The target here is a YlbF family regulator from Coprobacillaceae, and the sequence may be one domain of it. The site is mostly helical and poses a mixed chemical problem. Greasy side chains such as Leu8, Ile12, Phe21, Leu93, Val100 and Ile104 need to be covered by something equally greasy. Around them lie charged residues (Lys4, Asp6, Glu14, Asp109), tyrosines with hydroxyls, and a tail, residues 108 to 115, whose backbone can hydrogen bond. A binder has to satisfy both kinds of surface at once.

Target sequence: MNEKIDNLVCAIKEDQRYINFIEASKLLEREDVHQLLIQYQTVLSKLNELKQFDQYIDNSKIRKELKDIKMQMASDDIIQNYYQCYHELNDLLAHVTHIVFNGISDSLDMTGINL

The binder is a 94-residue minibinder made of three helices. Helix 1 and helix 2 cover much of the greasy surface, and helix 3 runs near the target's tail.

Starting binder sequence: SPDRVEAAAAALVEALAELAERSPAAAFRLLIRFLLRQPPFYEEMIRTGRDPFGEPGPVLRIALAQYDRLKRRKAELRAEDRASGGASDDDDDD

Predicted starting complex, target first:
């Protein structure tokens, strides 16, 4: 059984969609791209901290800053390629999960287990 | 190629189906382990700092939701066993 799981993991890691994601991830290490991602995470973290007081605190400046950073990210080819590769890999993993769950459902009485 | 991944997934399904005929509980536990092994792919995506939005992907959300449902079901079954006079704590933390 563990051999079958390991074979599936190996097949995913050899798939071009996984390889493309890993290569796109390495390109994010370029200094200007990395700094933009750090700015995004910082501003998003600030906004998330303020959301619990949204009705009492004016956060329009932080929301504008987030919008401006998102626009810069949307125009960056390295970030957009990463996002495309991320979604393609995520679709592959979702497909695998679907195959396994739907494939076993006929062989298991799942009514008592509730998935 | 997608065919290799699909073939490996189909082979896993066949093995799980054979195990399920002997022990549905054992097949179900291995299905849970399969779900939990998906986090290594998500950890790679997170560890490399390659999710710039900090949100878990849809597949991770599905896996976490299924894992939570299974933990609740196990807790319900343990509570039913405890109510019927059998107090045994199995080390099932998966």
């Amino acid at each position: 059984m563990n051999e079958k799981i390991d074979n599936l993991v190996c097949a995913i890691k050899e798939d071009q969609r996984y390889i493309n994601f890993i290569e796109a991830s390495k390109l994010l290490e370029r200094e200007d791209v990395h700094q933009l991602l750090i700015q995004y995470q910082t501003v998003l973290s600030k906004l998330n901290e303020l959301k619990q007081f949204d009705q009492y605190i004016d956060n329009s400046k932080i929301r504008k800053e987030l919008k401006d950073i998102k626009m810069q990210m949307a125009s960056d080819d390295i970030i957009q390629n990463y996002y495309q590769c991320y979604h393609e890999l995520n679709d592959l993993l979702a497909h695998v999960t679907h195959i396994v769950f739907n494939g076993i459902s006929d062989s298991l009485d799942m009514t008592g287990i509730n998935l | 190629s997608p065919d290799r991944v699909e073939a490996a997934a189909a082979a896993l399904v066949e093995a799980l189906a054979e195990l399920a005929e002997r022990s549905p509980a054992a097949a179900f536990r291995l299905l849970i382990r399969f779900l939990l092994r998906q986090p290594p792919f998500y950890e790679e995506m997170i560890r490399t700092g390659r999710d710039p939005f900090g949100e878990p992907g849809p597949v991770l959300r599905i896996a976490l939701a299924q894992y939570d449902r299974l933990k609740r079901r196990k807790a319900e079954l343990r509570a039913e066993d405890r109510a019927s006079g059998g107090a045994s704590d199995d080390d099932d933390d998966d």

All structures and all shifts in binding described below were computed, and no experiment has confirmed them. At each step, changes are made to the best design so far, and the result is compared with it.

Start with helix 2 and helix 3 of the binder. What happens when Phe28Tyr, near the start of helix 2, is combined with Arg73Ile in helix 3?

Prediction: the pair scores above the starting design and becomes the best design so far. The old Phe28 rests against the target's Ile113. Tyr28 keeps that contact, adds Leu108, and hydrogen bonds to the backbone of Asp109. Arg73 gives up its hydrogen bond to the backbone of Gly112, and Ile73 finds no lasting partner. The tyrosine's hydroxyl probably helps by adding a polar contact to a greasy one, but the two changes are not separated.

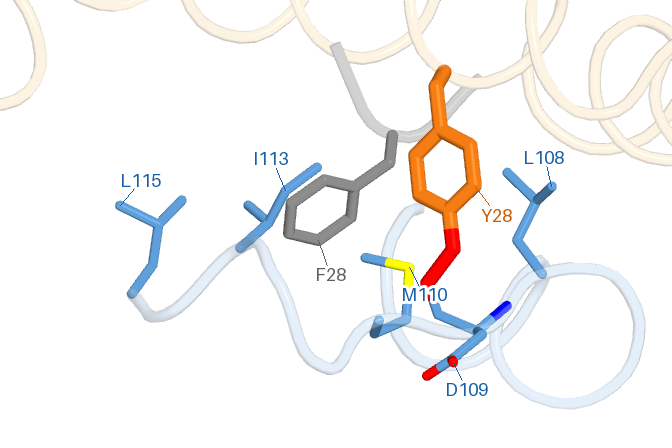
Phe28Tyr, with the old side chain gray, the new one orange, and target residues Leu108, Asp109, Met110, Ile113 and Leu115 blue. Only one of the repeated predictions is pictured each time, with dashes for its possible hydrogen bonds; the text goes by what most predictions agree on, which may be fewer bonds.

Both of the next changes are in helix 2: Arg33Ile and Phe41Tyr. Does the binder gain or lose?

Prediction: predicted affinity falls, so neither change is kept. Phe41 sits among the target's Val9, Ile12, Lys13, Tyr18 and Leu93. Tyr41 instead meets Phe21 and Tyr86, and the whole binder shifts its placement. Arg33 only grazes Asn2 and Ile5, and Ile33 holds nothing steadily. A likely reason is that a hydroxyl is unwelcome where Phe41 was surrounded by mostly greasy groups, though Arg33Ile may contribute.

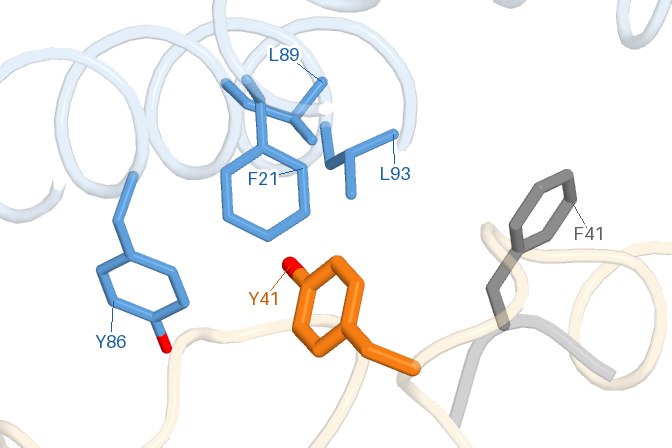
Phe41Tyr, with the old binder laid onto the new pose, near target residues Phe21, Tyr86, Leu89 and Leu93.

Now two alanines in helix 1 become acids, Ala11Asp and Ala15Glu. How does the design respond?

Prediction: predicted affinity increases, and both acids are carried forward. Ala15 made only light contact with the target's Lys4. Glu15 lies against Lys4 and hydrogen bonds to Asn2. Asp11 touches Lys4 as lightly as Ala11 did. Elsewhere, Tyr28 loses Ile113. Negative charge beside a lysine is a plausible source of the gain, with the clearer new contacts at Glu15.

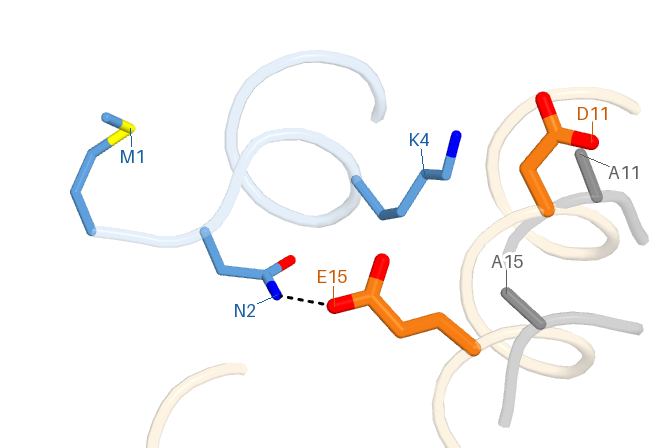
Ala15Glu and Ala11Asp, with target residues Met1, Asn2 and Lys4.

One of those positions is changed again, this time alone: Asp11Pro, in the middle of helix 1. What does proline do here?

Prediction: the design scores far below the best design so far, and Asp11 stays. The local contacts look no poorer: Pro11 rests on the target's Lys4, and the binder's Glu15 gains a salt bridge to it. Farther away, Ala9 loses Ile99, Ala27 loses Leu108, and Leu31 loses Met110. Proline lacks the backbone hydrogen that a helix normally uses, so the likeliest cause is strain in helix 1.

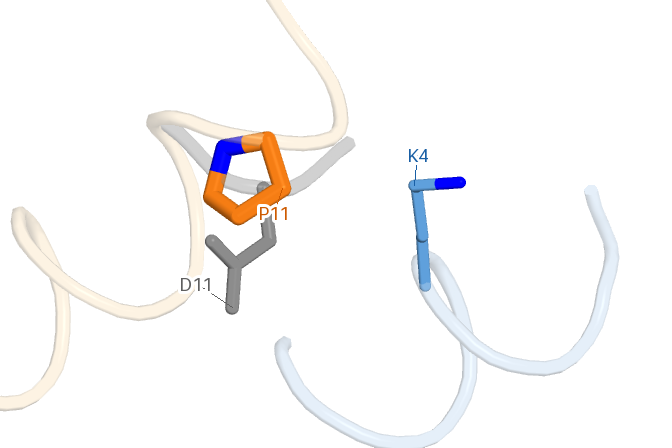
Asp11Pro, with target residue Lys4.

What if helix 1 carries a much larger side chain at position 9, Ala9Tyr, while helix 3 takes Leu70Met?

Prediction: predicted affinity decreases by a large margin, and both changes are dropped. Ala9 fits against the target's Leu8 and Ile99. Tyr9 keeps these, reaches His95 and Val96, and hydrogen bonds to His95. Yet the binder's Glu6 loses its own hydrogen bond to His95 and its contact with Ile99. Neither Leu70 nor Met70 has a steady target contact. The tyrosine's bulk may crowd out Glu6, so extra contacts at one residue need not mean a better interface.

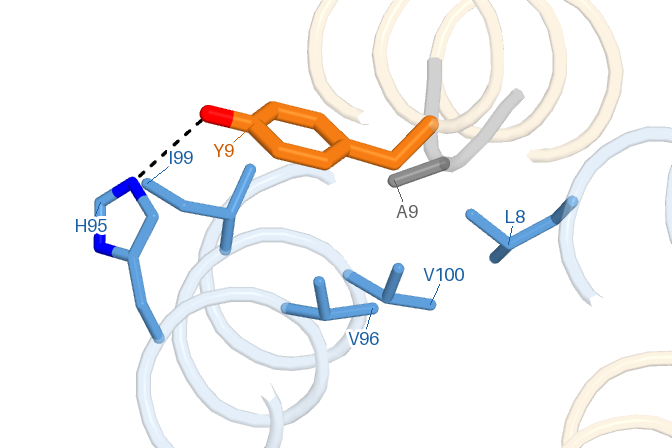
Ala9Tyr, with target residues Leu8, His95, Val96, Ile99 and Val100.

Turn to the loop between helices 2 and 3. Where does the design go with Glu55Pro and Pro56Asp together?

Prediction: the pair scores above the best design so far and is kept. Neither old residue holds the target steadily. Pro55 only brushes Gln41, and Asp56 has no lasting contact. Elsewhere the binder's Arg37 gains Ile5 and Phe53 gains Met73, while Gln66 and Arg69 lose hydrogen bonds to the target's tail backbone. These mixed contacts do not explain the gain.

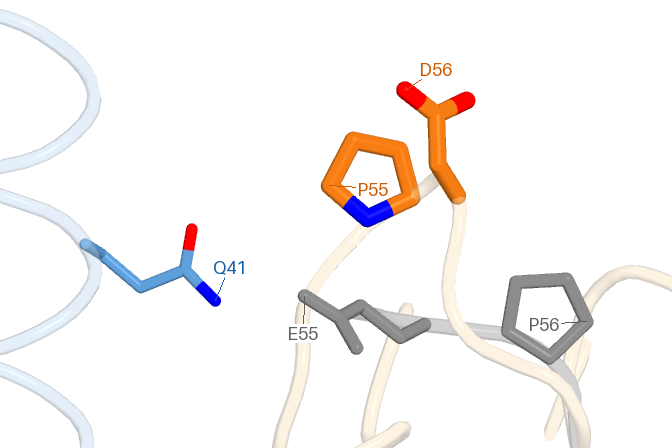
Glu55Pro and Pro56Asp, with the old binder laid onto the new pose, near target residue Gln41.

Back in helix 1, a single change swaps a greasy residue for a charged one: Leu16Asp. What follows?

Prediction: predicted affinity falls steeply, and Leu16 is retained. Leu16 sits against the target's Ile104. With Asp16, the model no longer settles on a reliable placement, so its contacts cannot be read. The simplest inference is that a charged group is a poor partner for a greasy isoleucine.

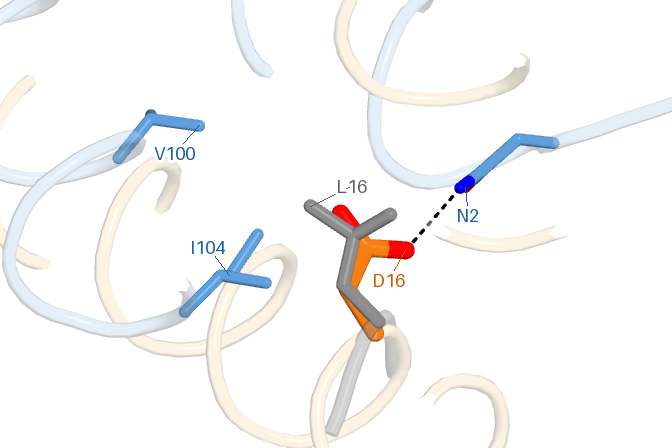
Leu16Asp, with target residues Asn2, Val100 and Ile104.

In helix 3, Glu76Gln keeps nearly the same shape but removes a negative charge. Does that matter?

Prediction: the change scores above the best design so far and is carried forward. Both Glu76 and Gln76 rest on the target's Ile113 and hydrogen bond to the backbone of Asn114. Away from the change, the binder's Phe34 gains Thr97. With the local contacts unchanged, the lost charge is the obvious difference, but the contacts do not show why it would help.

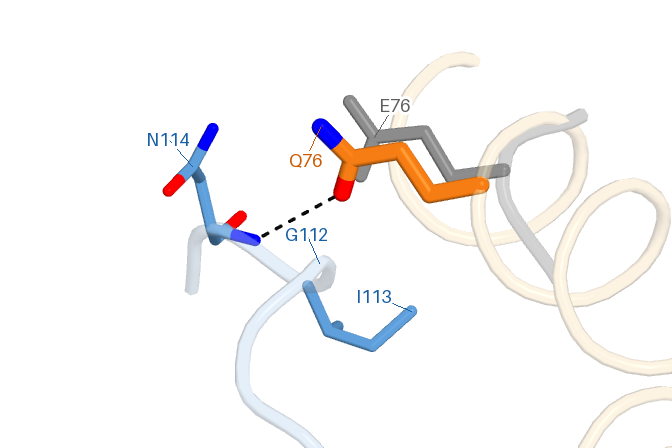
Glu76Gln, with target residues Gly112, Ile113 and Asn114.

Two greasy side chains are now trimmed together, Val5Ala in helix 1 and Ile62Ala in helix 3. How much does their size count?

Prediction: predicted affinity drops far below that of the best design so far, and both trims are rejected. Val5 nestles against the target's Ala11, Ile12, Asp15 and Leu92, while Ala5 makes only faint contact in that area. Ile62 loses its hold on Tyr86, and Ala62 merely grazes Asn90. Lost greasy surface probably explains the fall, but how much each trim costs is unknown.

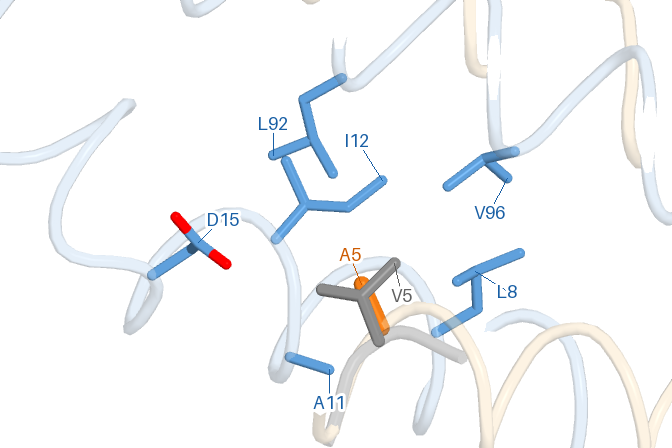
Val5Ala, with target residues Leu8, Ala11, Ile12, Asp15, Leu92 and Val96.

Next, Gly57Asp in the loop is paired with Glu80Lys near the end of helix 3. What does the combination do?

Prediction: predicted affinity rises, and both changes join the best design so far. Gly57 had no steady contact, whereas Asp57 hydrogen bonds to the target's Tyr40 and Tyr83. Glu80 sat near Asp109, negative beside negative. Lys80 forms a salt bridge with Asp109, hydrogen bonds to the backbone of Thr111, and rests on Ile113. Turning a repulsion into an attraction is a sensible reason for some of the gain, but Asp57 may share the credit.

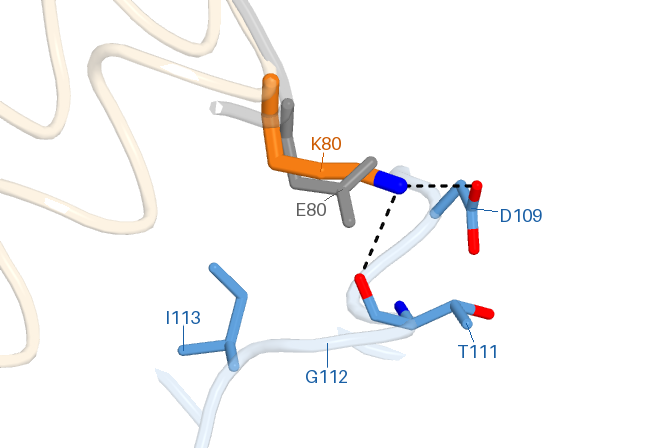
Glu80Lys, with target residues Asp109, Thr111, Gly112 and Ile113.

Near the end of helix 2, Gly49Thr is tried alone. What does a small side chain with a hydroxyl bring?

Prediction: the threonine scores above the best design so far and is kept. Gly49 scarcely met the target's Tyr82. Thr49 hydrogen bonds to Tyr82 through both its backbone and its side chain, and it also touches Tyr86. The neighboring Thr48 gains Phe21 and a backbone hydrogen bond to Tyr82. The likely benefit is a side chain with both a methyl and a hydroxyl to offer the tyrosines.

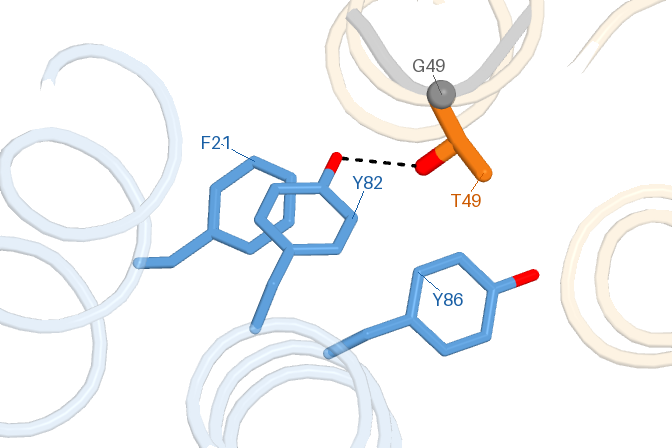
Gly49Thr, with target residues Phe21, Tyr82 and Tyr86.

Can Asp51Ala in helix 2 and Ile73Tyr in helix 3 shift the balance together?

Prediction: the pair scores level with the best design so far, which therefore stays as it is. Asp51 hydrogen bonds to the target's Gln41 through its backbone, and Ala51 does the same. Ile73 touches Phe101 and Leu115. Tyr73 trades Leu115 for Thr97, Ile113 and Asn114, with a hydrogen bond to the backbone of Asn114. Arg72 and Gln76, however, lose their hydrogen bonds to that same backbone, so the new bond may largely replace old ones.

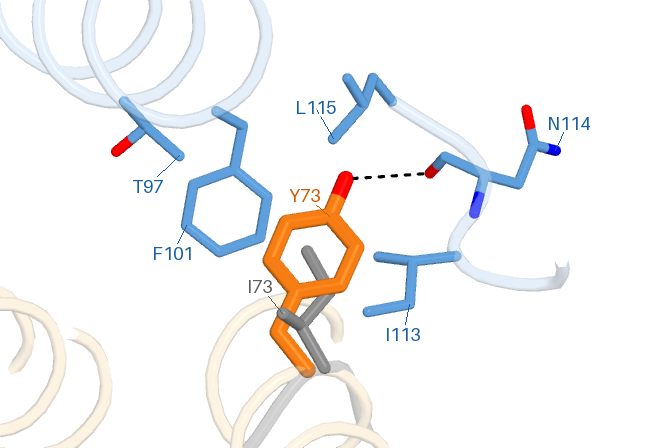
Ile73Tyr, with target residues Thr97, Phe101, Ile113, Asn114 and Leu115.

What if helix 2 gives up two polar groups at once, with Tyr28Leu and Arg37Pro?

Prediction: predicted affinity stays about the same, and neither change is adopted. Tyr28 touches the target's Leu108 and hydrogen bonds to the backbone of Asp109, while Leu28 keeps only a light touch on Leu108. Arg37 has a salt bridge with Asp6 and contacts Ile5 and Val9, of which Pro37 keeps only Val9. Tyr42 gains a hydrogen bond to the backbone of Ala94. The contacts do not clearly explain why such losses cost so little.

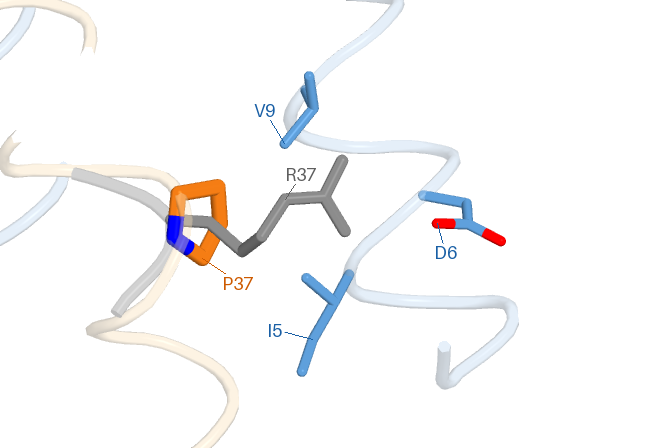
Arg37Pro, with target residues Ile5, Asp6 and Val9.

Helix 2 also offers a test of shape and size: Leu30Ile with Met45Ala. Which way does the score move?

Prediction: the pair scores below the best design so far, so Leu30 and Met45 remain. Met45 reaches the target's Phe21, Tyr86, Leu89 and Asn90, but Ala45 keeps only Tyr86. Leu30 rests on Asn2 and Ile5, while Ile30 moves to Met1. The shortened side chain at 45 probably leaves greasy surface uncovered, though Leu30Ile could also contribute.

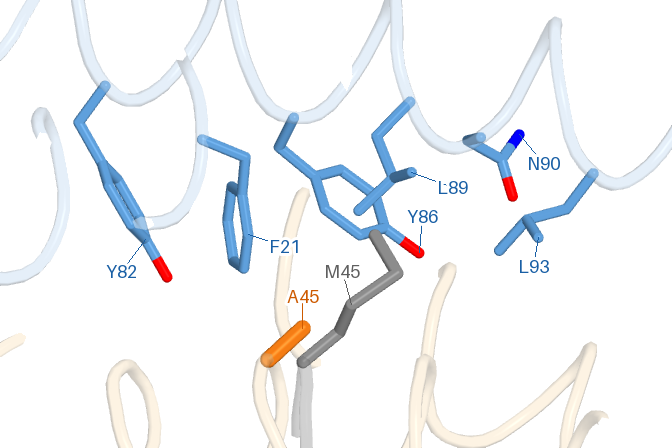
Met45Ala, with target residues Phe21, Tyr82, Tyr86, Leu89, Asn90 and Leu93.

Two acids gained along the way are now removed, Asp11Ala in helix 1 and Asp56Gly in the loop. Does the design notice?

Prediction: predicted affinity is essentially unchanged, and the best design so far keeps both acids. Ala11 still rests on the target's Lys4, and Glu15 gains a salt bridge to that lysine. Asp56 had come to touch Leu44 and Asn48, with a hydrogen bond to Asn48, whereas Gly56 only skims Leu44. Glu15's new salt bridge may offset some of what is lost.

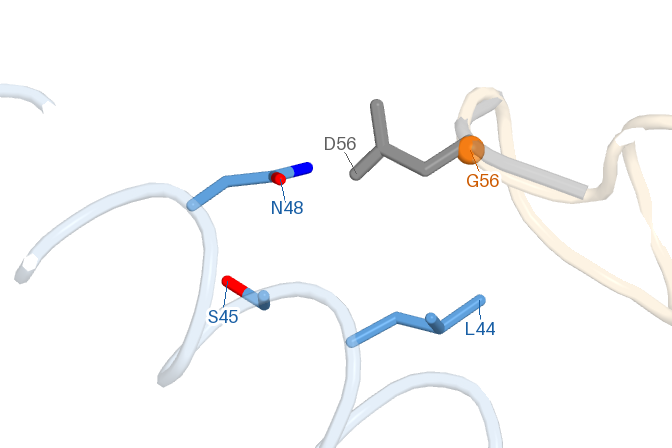
Asp56Gly, with target residues Leu44, Ser45 and Asn48.

At position 80 in helix 3, one positive charge replaces another: Lys80Arg. Is there anything to choose between them?

Prediction: the two score about equally, so Lys80 stays. Both form a salt bridge with the target's Asp109 and hydrogen bond to the backbone of Thr111. Arg80 loses the closer contact with Ile113, while the binder's Arg72 gains Asn114. The shared positive charge is a fair explanation for the tie.

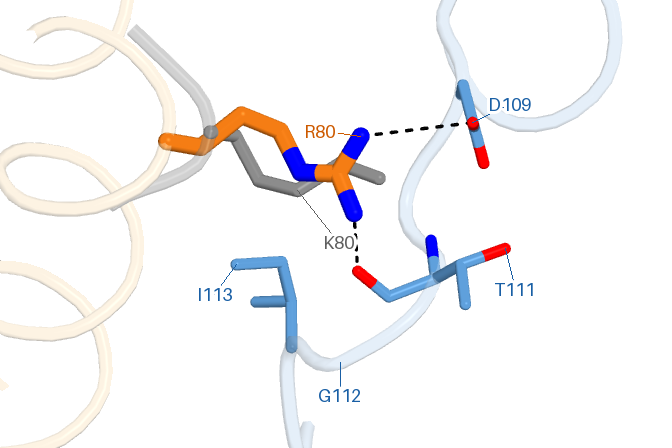
Lys80Arg, with target residues Asp109, Thr111, Gly112 and Ile113.

The overall best is the design that took in Gly49Thr, and it is predicted to bind far better than the starting binder. It carries Phe28Tyr, Arg73Ile, Ala11Asp, Ala15Glu, Glu55Pro, Pro56Asp, Glu76Gln, Gly57Asp, Glu80Lys and Gly49Thr.

Final binder sequence: SPDRVEAAAADLVEELAELAERSPAAAYRLLIRFLLRQPPFYEEMIRTTRDPFGPDDPVLRIALAQYDRLKRIKAQLRAKDRASGGASDDDDDD

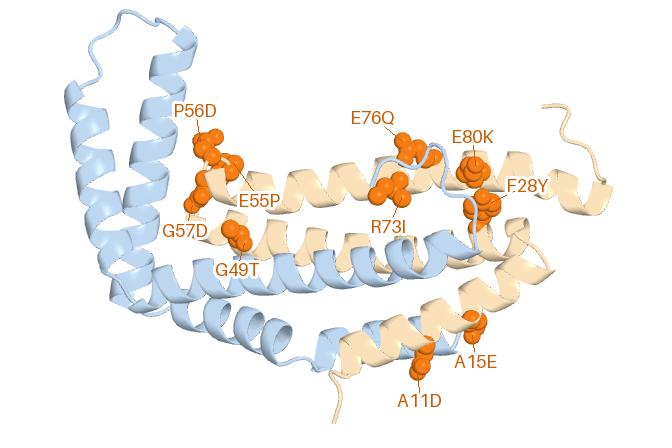
The whole final complex, with the target pale blue, the binder pale orange, and side chains that differ from the start shown as orange spheres.

What does this target want from a binder? The predictions favor greasy side chains over its greasy helices. Leu16 against Ile104 is the clearest case, since aspartate there fails on its own. Val5, Ile62, Phe41 and Met45 appear to want their full greasy size or character, although each was tested alongside another change. Position 9 seems to suit a small residue.

Around the edge, the predictions favor matching charge and polarity. Position 80 suits lysine or arginine beside Asp109, and position 49 suits threonine beside Tyr82 and Tyr86. Glutamine does better than glutamate at 76. Glu15 near Lys4 and Asp57 near Tyr40 and Tyr83 look useful, but neither was isolated. Other polar contacts seem less critical: Tyr28 and Arg37 were replaced together at little predicted cost, as were Asp11 and Asp56.

The main things to avoid are proline at position 11 in helix 1, a charge against Ile104, and a negative residue beside Asp109. A new contact is also best weighed against those its neighbors may lose, as Tyr9 and Tyr73 both suggest.